# Reshaping a nanobody against 4a-hydroxytetrahydrobiopterin dehydratase

The starting design is a nanobody that sits against a largely helical face of its target, 4a-hydroxytetrahydrobiopterin dehydratase from flowering plants (Mesangiospermae).

Target sequence: MTEESANELISKVDGWTLVNEGGTSKIKRSWKVKSFTKGLEMFQLIADIAEAEGHHPDLHLVGWNNVTVEIWTHAAGGLTENDFILAAKINDLDLHHLLRKKVTA

Starting nanobody: QLQLVESGGGLVQPGGSLRLSCEASGFLLSNFYNGWYRQAPGKQRELVAFILRKGTTFYADSVKGRFTISRDNAKNTVYLQMNSLRPEDTAIYYCAAEAPGYHPGLIYWGKGTPVTVSS

Numbering runs sequentially along each chain, without an antibody scheme. The binder's CDR2 loop supplies most of the contact: F50, L52 and F58 cover a patch formed by target L9, F84, I85, A88 and K89, while R53 pairs with target D92. Binder Y33, in CDR1, meets target K89 and D92, and CDR3 reaches target D48 and A52.

All structures and outcomes here come from a computed model, so they are plausible but unconfirmed by measurement.

## 1. F50E and L52N

Binder F50 rests on target I85 and K89, and binder L52 on target A88. What happens when both become polar?

Prediction: The pair is damaging, and the starting design remains the current lead. No reliable pose emerges, probably because glutamate and asparagine are costly to bury against nonpolar surface.

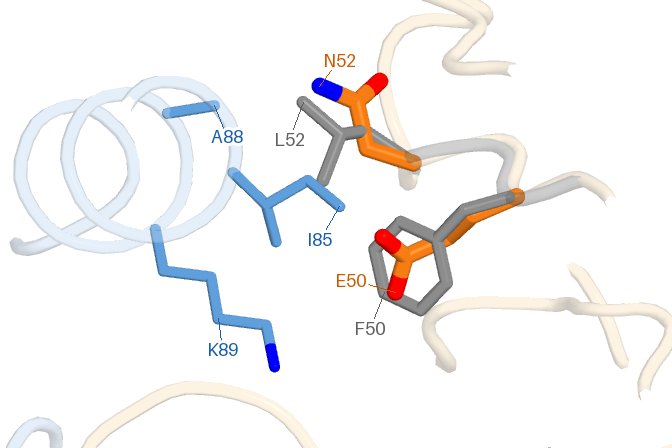
F50E and L52N overlaid on the earlier pose near target I85, A88 and K89, with old side chains gray, new ones orange and target residues blue. Each close-up shows one of several predicted models, with close polar atoms joined by dashes; the discussion ignores those that don't recur across predictions.

## 2. L52F and F58L

Binder L52 touches target A88, while F58 spans target L9, F84, I85 and A88. Can leucine and phenylalanine trade places?

Prediction: The swap is damaging and leaves the binder's placement uncertain. Both residues remain hydrophobic, which suggests that size and shape also matter.

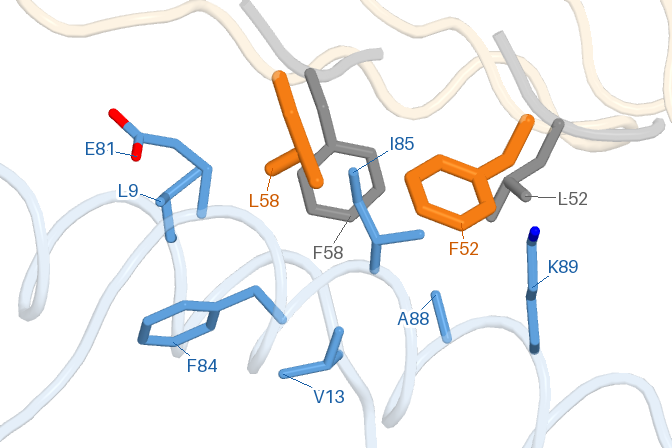
L52F and F58L beside target L9, F84, I85, A88 and K89.

## 3. G101Y and G105K

In CDR3, G101 grazes target I49 and G105 has no lasting contact. What do large side chains do here?

Prediction: They are strongly advantageous, and this variant becomes the current lead. Y101 lies against target I49 and L93. K105 meets target A52 and forms a salt bridge with target E53, despite the target's positive K89 nearby. The backbones of binder R53 and K54 gain hydrogen bonds to target D92, while binder Y33 loses its own. Added packing and charge pairing may both contribute.

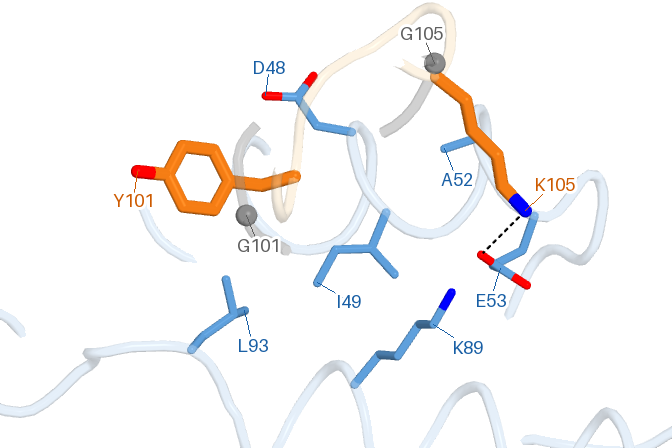
G101Y and G105K with target I49, A52, E53, K89 and L93.

## 4. L52I and F58R

Binder L52 now contacts target A88, K89 and D92, and F58 contacts target K12, F84, I85 and A88. How do isoleucine and arginine fare?

Prediction: The variant is severely damaging and is dropped. It finds no dependable pose, plausibly because arginine brings charge onto a nonpolar patch, though isoleucine's branching could also interfere.

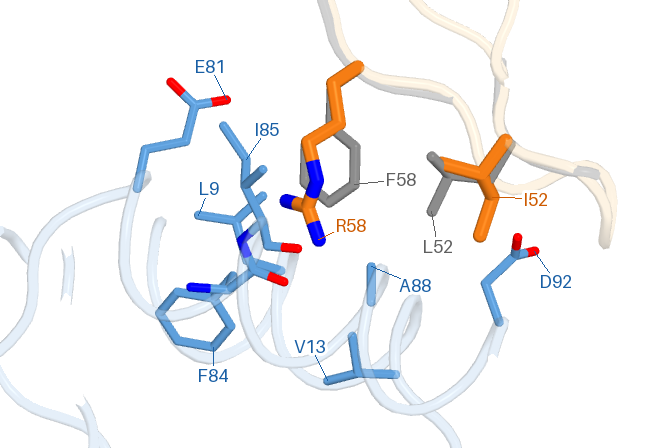
L52I and F58R overlaid on the earlier pose near target F84, I85, A88 and D92.

## 5. R53H and T56Q

Binder R53 holds target D92 through packing, hydrogen bonds and a salt bridge, while T56 skims target K12 and A88. What follows from replacing both?

Prediction: The effect is very damaging, so the lead stands. With no trustworthy pose, the cause is unclear; either a rigid histidine or a longer glutamine might fit poorly.

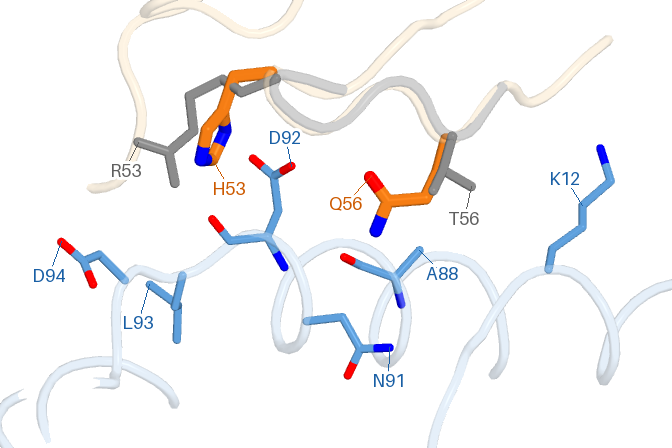
R53H and T56Q overlaid on the earlier pose near target K12, A88 and D92.

## 6. F50L and R53I

Binder F50 leans on target K89, and R53 pairs with target D92. What if both become aliphatic?

Prediction: This is advantageous, and both replacements carry forward. L50 only brushes target I85. I53 gives up the salt bridge but keeps the packing and its backbone hydrogen bond to target D92, and binder T56 settles against target A88. The charge at binder position 53 appears dispensable.

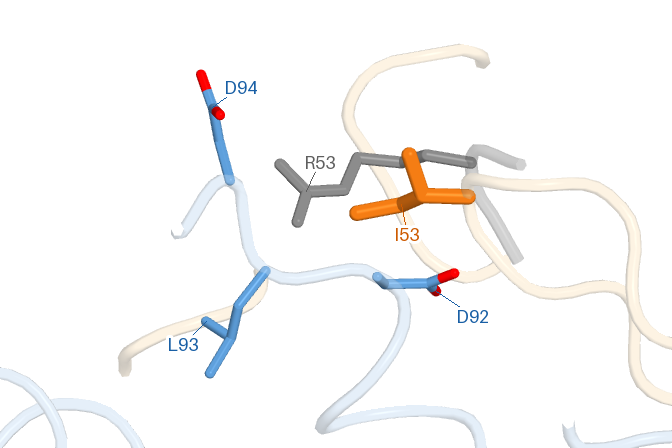
R53I beside target D92, L93 and D94.

## 7. Y102R and H103Y

Binder Y102 scarcely reaches target A52, while H103 lies on target E51 and hydrogen-bonds to its backbone. How does this edge respond to arginine and tyrosine?

Prediction: The replacements are advantageous and join the lead. Y103 covers target E51 and A52, and R102 lightly touches target D48 and A52. Binder Y101 gains packing and a hydrogen bond at target D92, while K105 loses its salt bridge. Arginine may suit the acidic surroundings, but its effect cannot be separated from the altered packing.

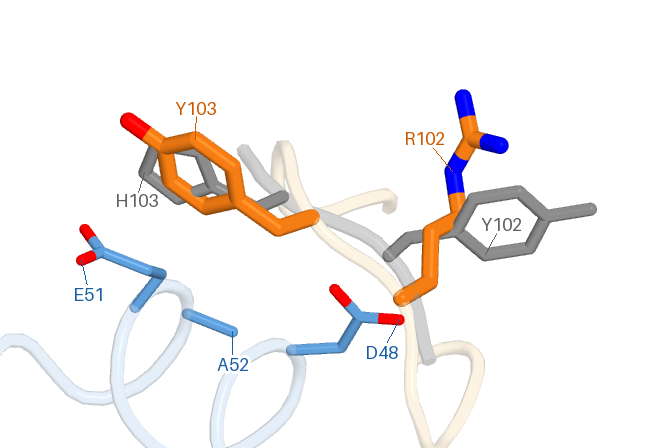
Y102R and H103Y with target D48, E51 and A52.

## 8. L52Q and Y101R

Binder L52 sits on target A88 and K89, and Y101 on target I49, D92 and L93. What comes of more polar side chains?

Prediction: They are highly damaging and are not kept. Q52 retains only target K89, and R101 only target L93. Lost nonpolar contact probably outweighs the restored salt bridge between binder K105 and target E53.

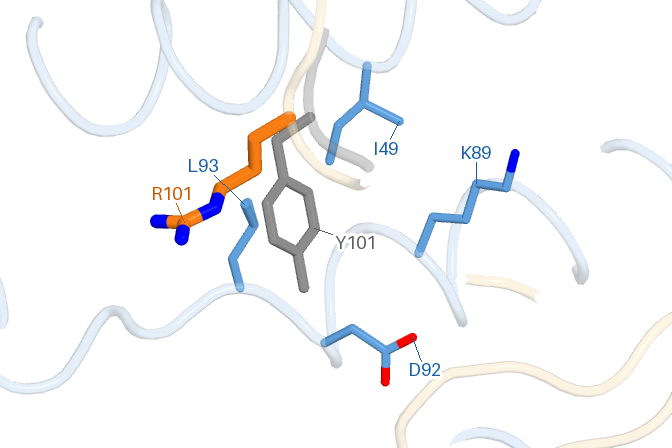
Y101R among target I49, K89, D92 and L93.

## 9. L52F and F58R

Binder L52 meets target A88 and K89, while F58 covers target L9, E81, F84, I85 and A88. What if the first gains a ring and the second a charge?

Prediction: The combination is severely damaging, leaving the lead unchanged. The binder has no well-defined placement. Arginine could in principle pair with target E81, but the mostly hydrophobic patch likely prefers phenylalanine, and F52 may add crowding.

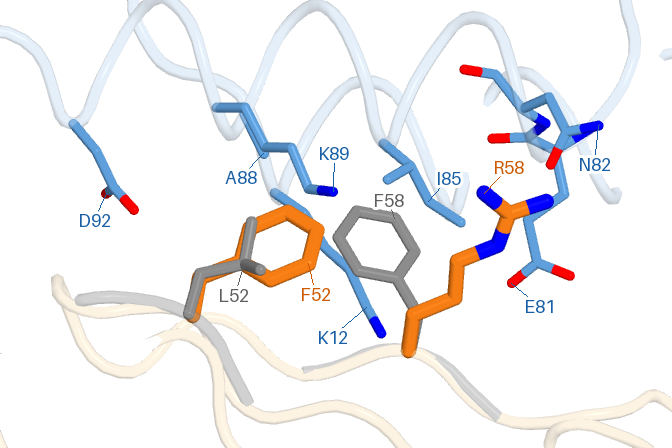
L52F and F58R overlaid on the earlier pose near target E81, I85, A88 and K89.

## 10. Y101G and Y103N

Binder Y101 contacts target I49, D92 and L93, and Y103 contacts target E51 and A52. What happens without these two rings?

Prediction: Removing them is advantageous, giving a new lead. G101 just grazes target D48, I49 and A52, N103 still rests on target E51, and binder K105 eases off target A52. The thinner contacts do not explain the gain.

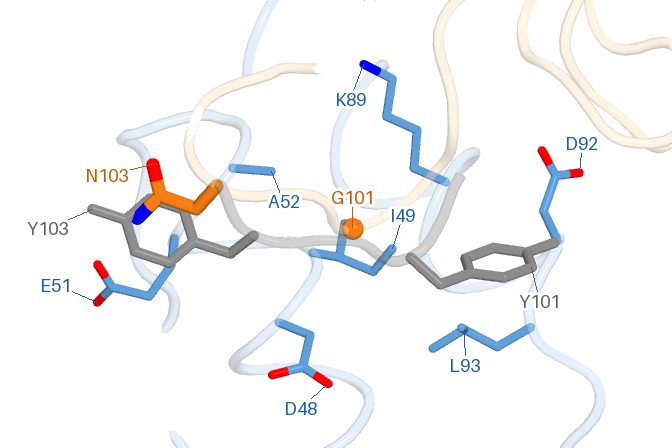
Y101G and Y103N with target I49, E51, A52, D92 and L93.

## 11. I53R and R102Y

Binder I53 lies against target D92 and bonds to it through the backbone, while R102 skims target A52. How do the original residues compare?

Prediction: Restoring them is damaging, so I53 and R102 stay. R53 regains its salt bridge to target D92 and Y102 remains peripheral, while binder T56 loses its packing against target A88. That loss might matter, but the contacts offer no firm explanation.

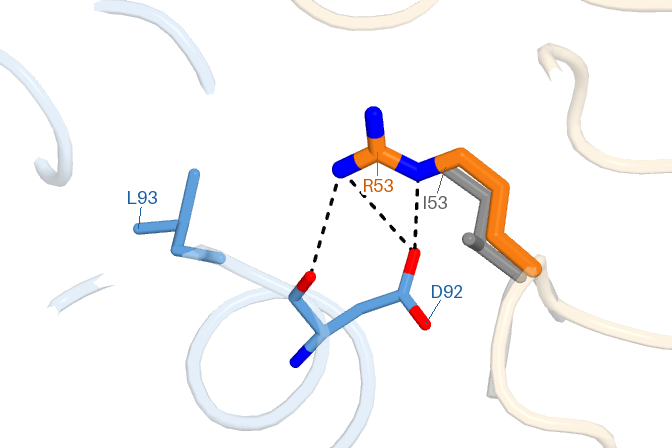
I53R beside target D92 and L93.

## 12. T57Y and F58D

The backbone of binder T57 hydrogen-bonds to target K12, and F58 covers the patch around target F84 and I85. What do tyrosine and aspartate do there?

Prediction: They are strongly damaging, and the lead holds. Y57 makes no persistent contact, and D58 merely brushes target K12. A short, charged aspartate probably cannot replace the ring's broad hydrophobic surface.

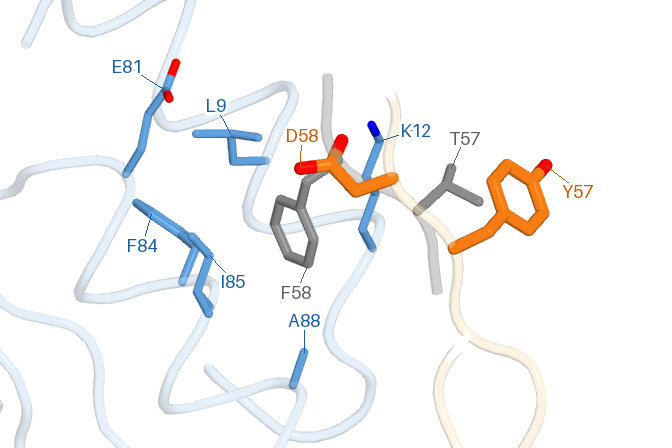
T57Y and F58D with target L9, K12, F84, I85 and A88.

## 13. L50W and K54H

Binder L50 hardly touches target I85, whereas K54 packs against and hydrogen-bonds to target N91 and D92. What if both become aromatic?

Prediction: The result is very damaging, and neither replacement is retained. No convincing pose appears. Tryptophan may be too bulky, or histidine may disturb the contacts with target N91 and D92.

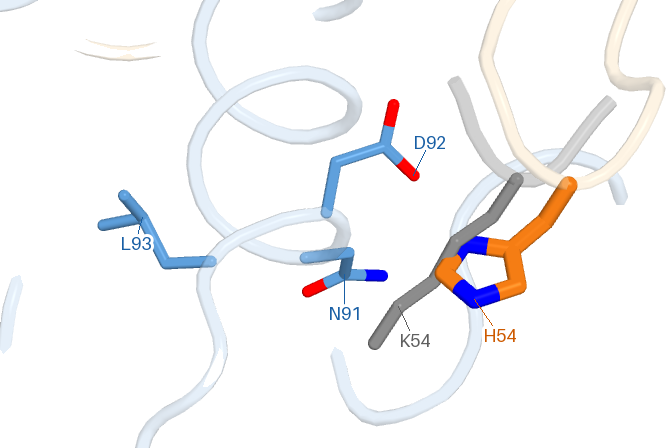
K54H beside target N91, D92 and L93.

## 14. G101Y and K105G

Binder G101 lightly contacts target D48, I49 and A52, as K105 does target A52 and E53. What if the bulk shifts from position 105 to 101?

Prediction: The shift is highly damaging and is discarded. Y101 only grazes target D48, without its earlier packing, and G105 skims target A52. Losing lysine may remove a loose attraction to this acidic edge or make the loop too flexible.

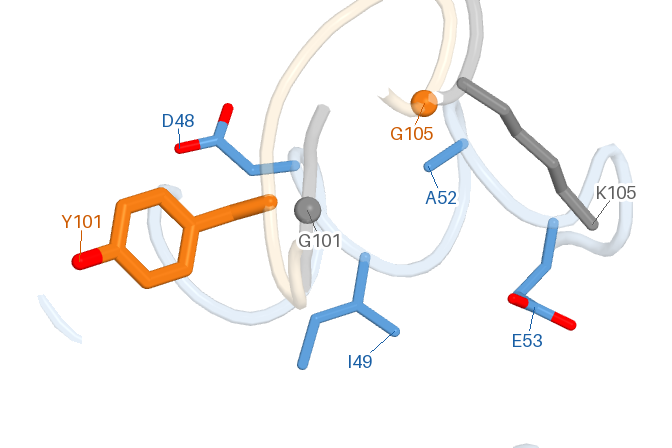
G101Y and K105G with target D48, I49, A52 and E53.

## 15. L52Q and Y59G

Binder L52 rests on target A88 and K89, while Y59 only just reaches target E81. How do glutamine and glycine fare?

Prediction: Together they are severely damaging, so the lead is unchanged. Q52 keeps target K89 but again loses target A88, and G59 stays marginal. The missing hydrophobic contact is a likely factor, although glycine might also loosen the binder's structure.

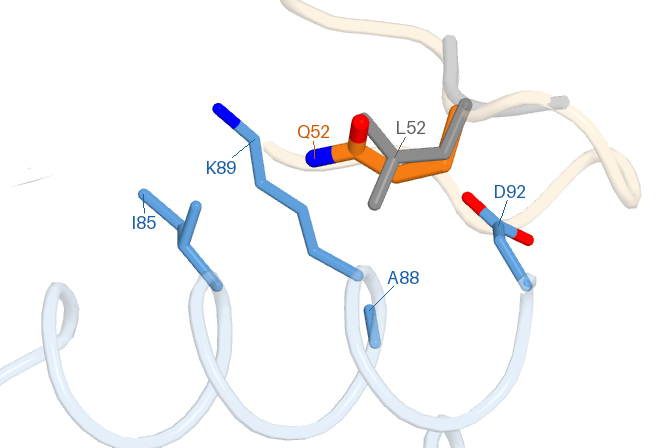
L52Q near target I85, A88, K89 and D92.

## 16. L52T and I53R

Binder L52 covers target A88 and K89, and I53 adjoins target D92. What comes of a shorter residue at 52 and a longer one at 53?

Prediction: This variant is damaging and is set aside. T52 makes only glancing contact with target A88 and D92, while R53 hydrogen-bonds to D92 without a salt bridge. Threonine may be too short to fill leucine's place.

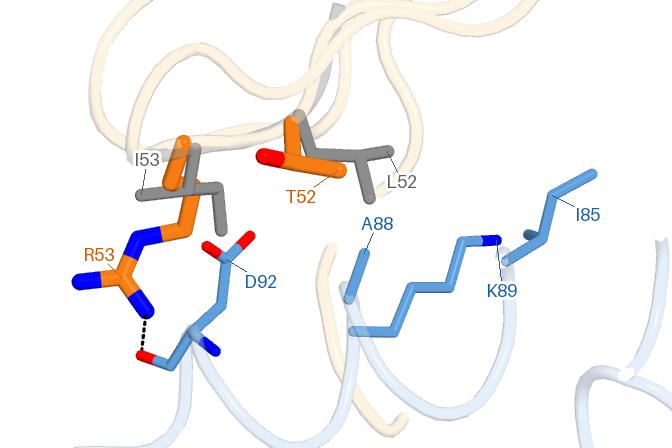
L52T and I53R with target I85, A88, K89 and D92.

## 17. I53R and K105G

Binder I53 touches target D92, and K105 hovers by target A52 and E53. What if a positive charge moves from CDR3 to CDR2?

Prediction: The move is strongly damaging and is not adopted. R53 forms a salt bridge with target D92, but binder positions 53 and 54 lose their packing and backbone hydrogen bonds there. G105 brushes target A52. The ion pair seemingly cannot make up for these losses, though either replacement could be responsible.

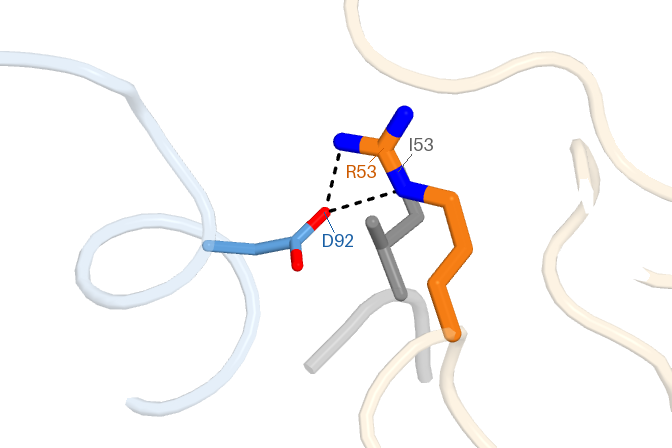
I53R beside target D92.

## 18. Y33Q and K54Y

Binder Y33 lies on target K89, and K54 engages target N91 and D92. What happens when one position loses a tyrosine and the other gains one?

Prediction: The exchange is very damaging, and the lead stays. Q33 keeps target K89 and adds a hydrogen bond to target D92. Y54 still touches D92 but lacks the hydrogen bonds K54 made to N91 and D92, a loss that may outweigh the contacts gained.

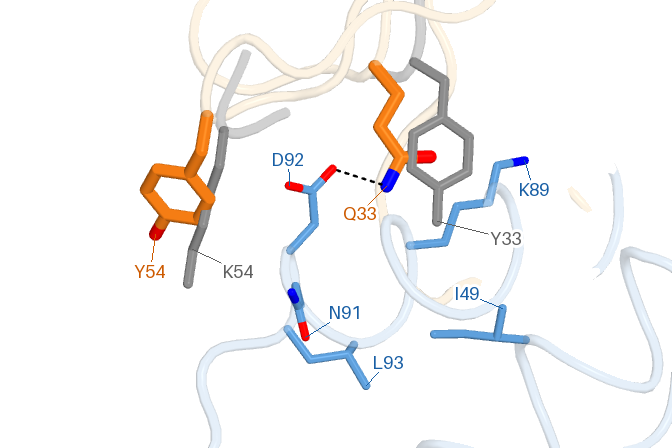
Y33Q and K54Y with target K89, N91, D92 and L93.

## Which design comes out best?

Variant 10 is the best overall, with a confidently modelled interface and a large predicted advantage over the start. It carries F50L, R53I, Y102R, H103N and G105K, with position 101 back at glycine.

Final nanobody: QLQLVESGGGLVQPGGSLRLSCEASGFLLSNFYNGWYRQAPGKQRELVALILIKGTTFYADSVKGRFTISRDNAKNTVYLQMNSLRPEDTAIYYCAAEAPGRNPKLIYWGKGTPVTVSS

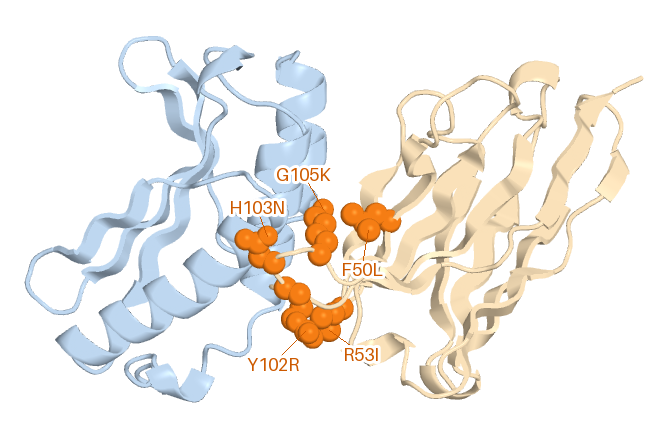
The final complex, with the target pale blue, the binder pale orange and side chains that differ from the start as orange spheres.

## What does this target want from a binder?

Because replacements come in pairs, preferences at single positions are inferences. The predictions favor a hydrophobic CDR2 core, with leucine at 52 against target A88 and K89, and phenylalanine at 58 over target L9, F84, I85 and A88. Around it, binder I53 and K54 make backbone hydrogen bonds to target D92, T57 does the same to target K12, and Y33 rests on target K89.

In CDR3, they favor positive residues at 102 and 105 near the target's acidic edge, and accept small residues at 101 and 103.

They disfavor polar or differently shaped residues at binder positions 52 and 58, glutamate or tryptophan in place of leucine at 50, rings at 54, and glycine at 105. Extra salt bridges are an unreliable guide: binder E98 pairs with target K89 in several variants predicted to be damaging.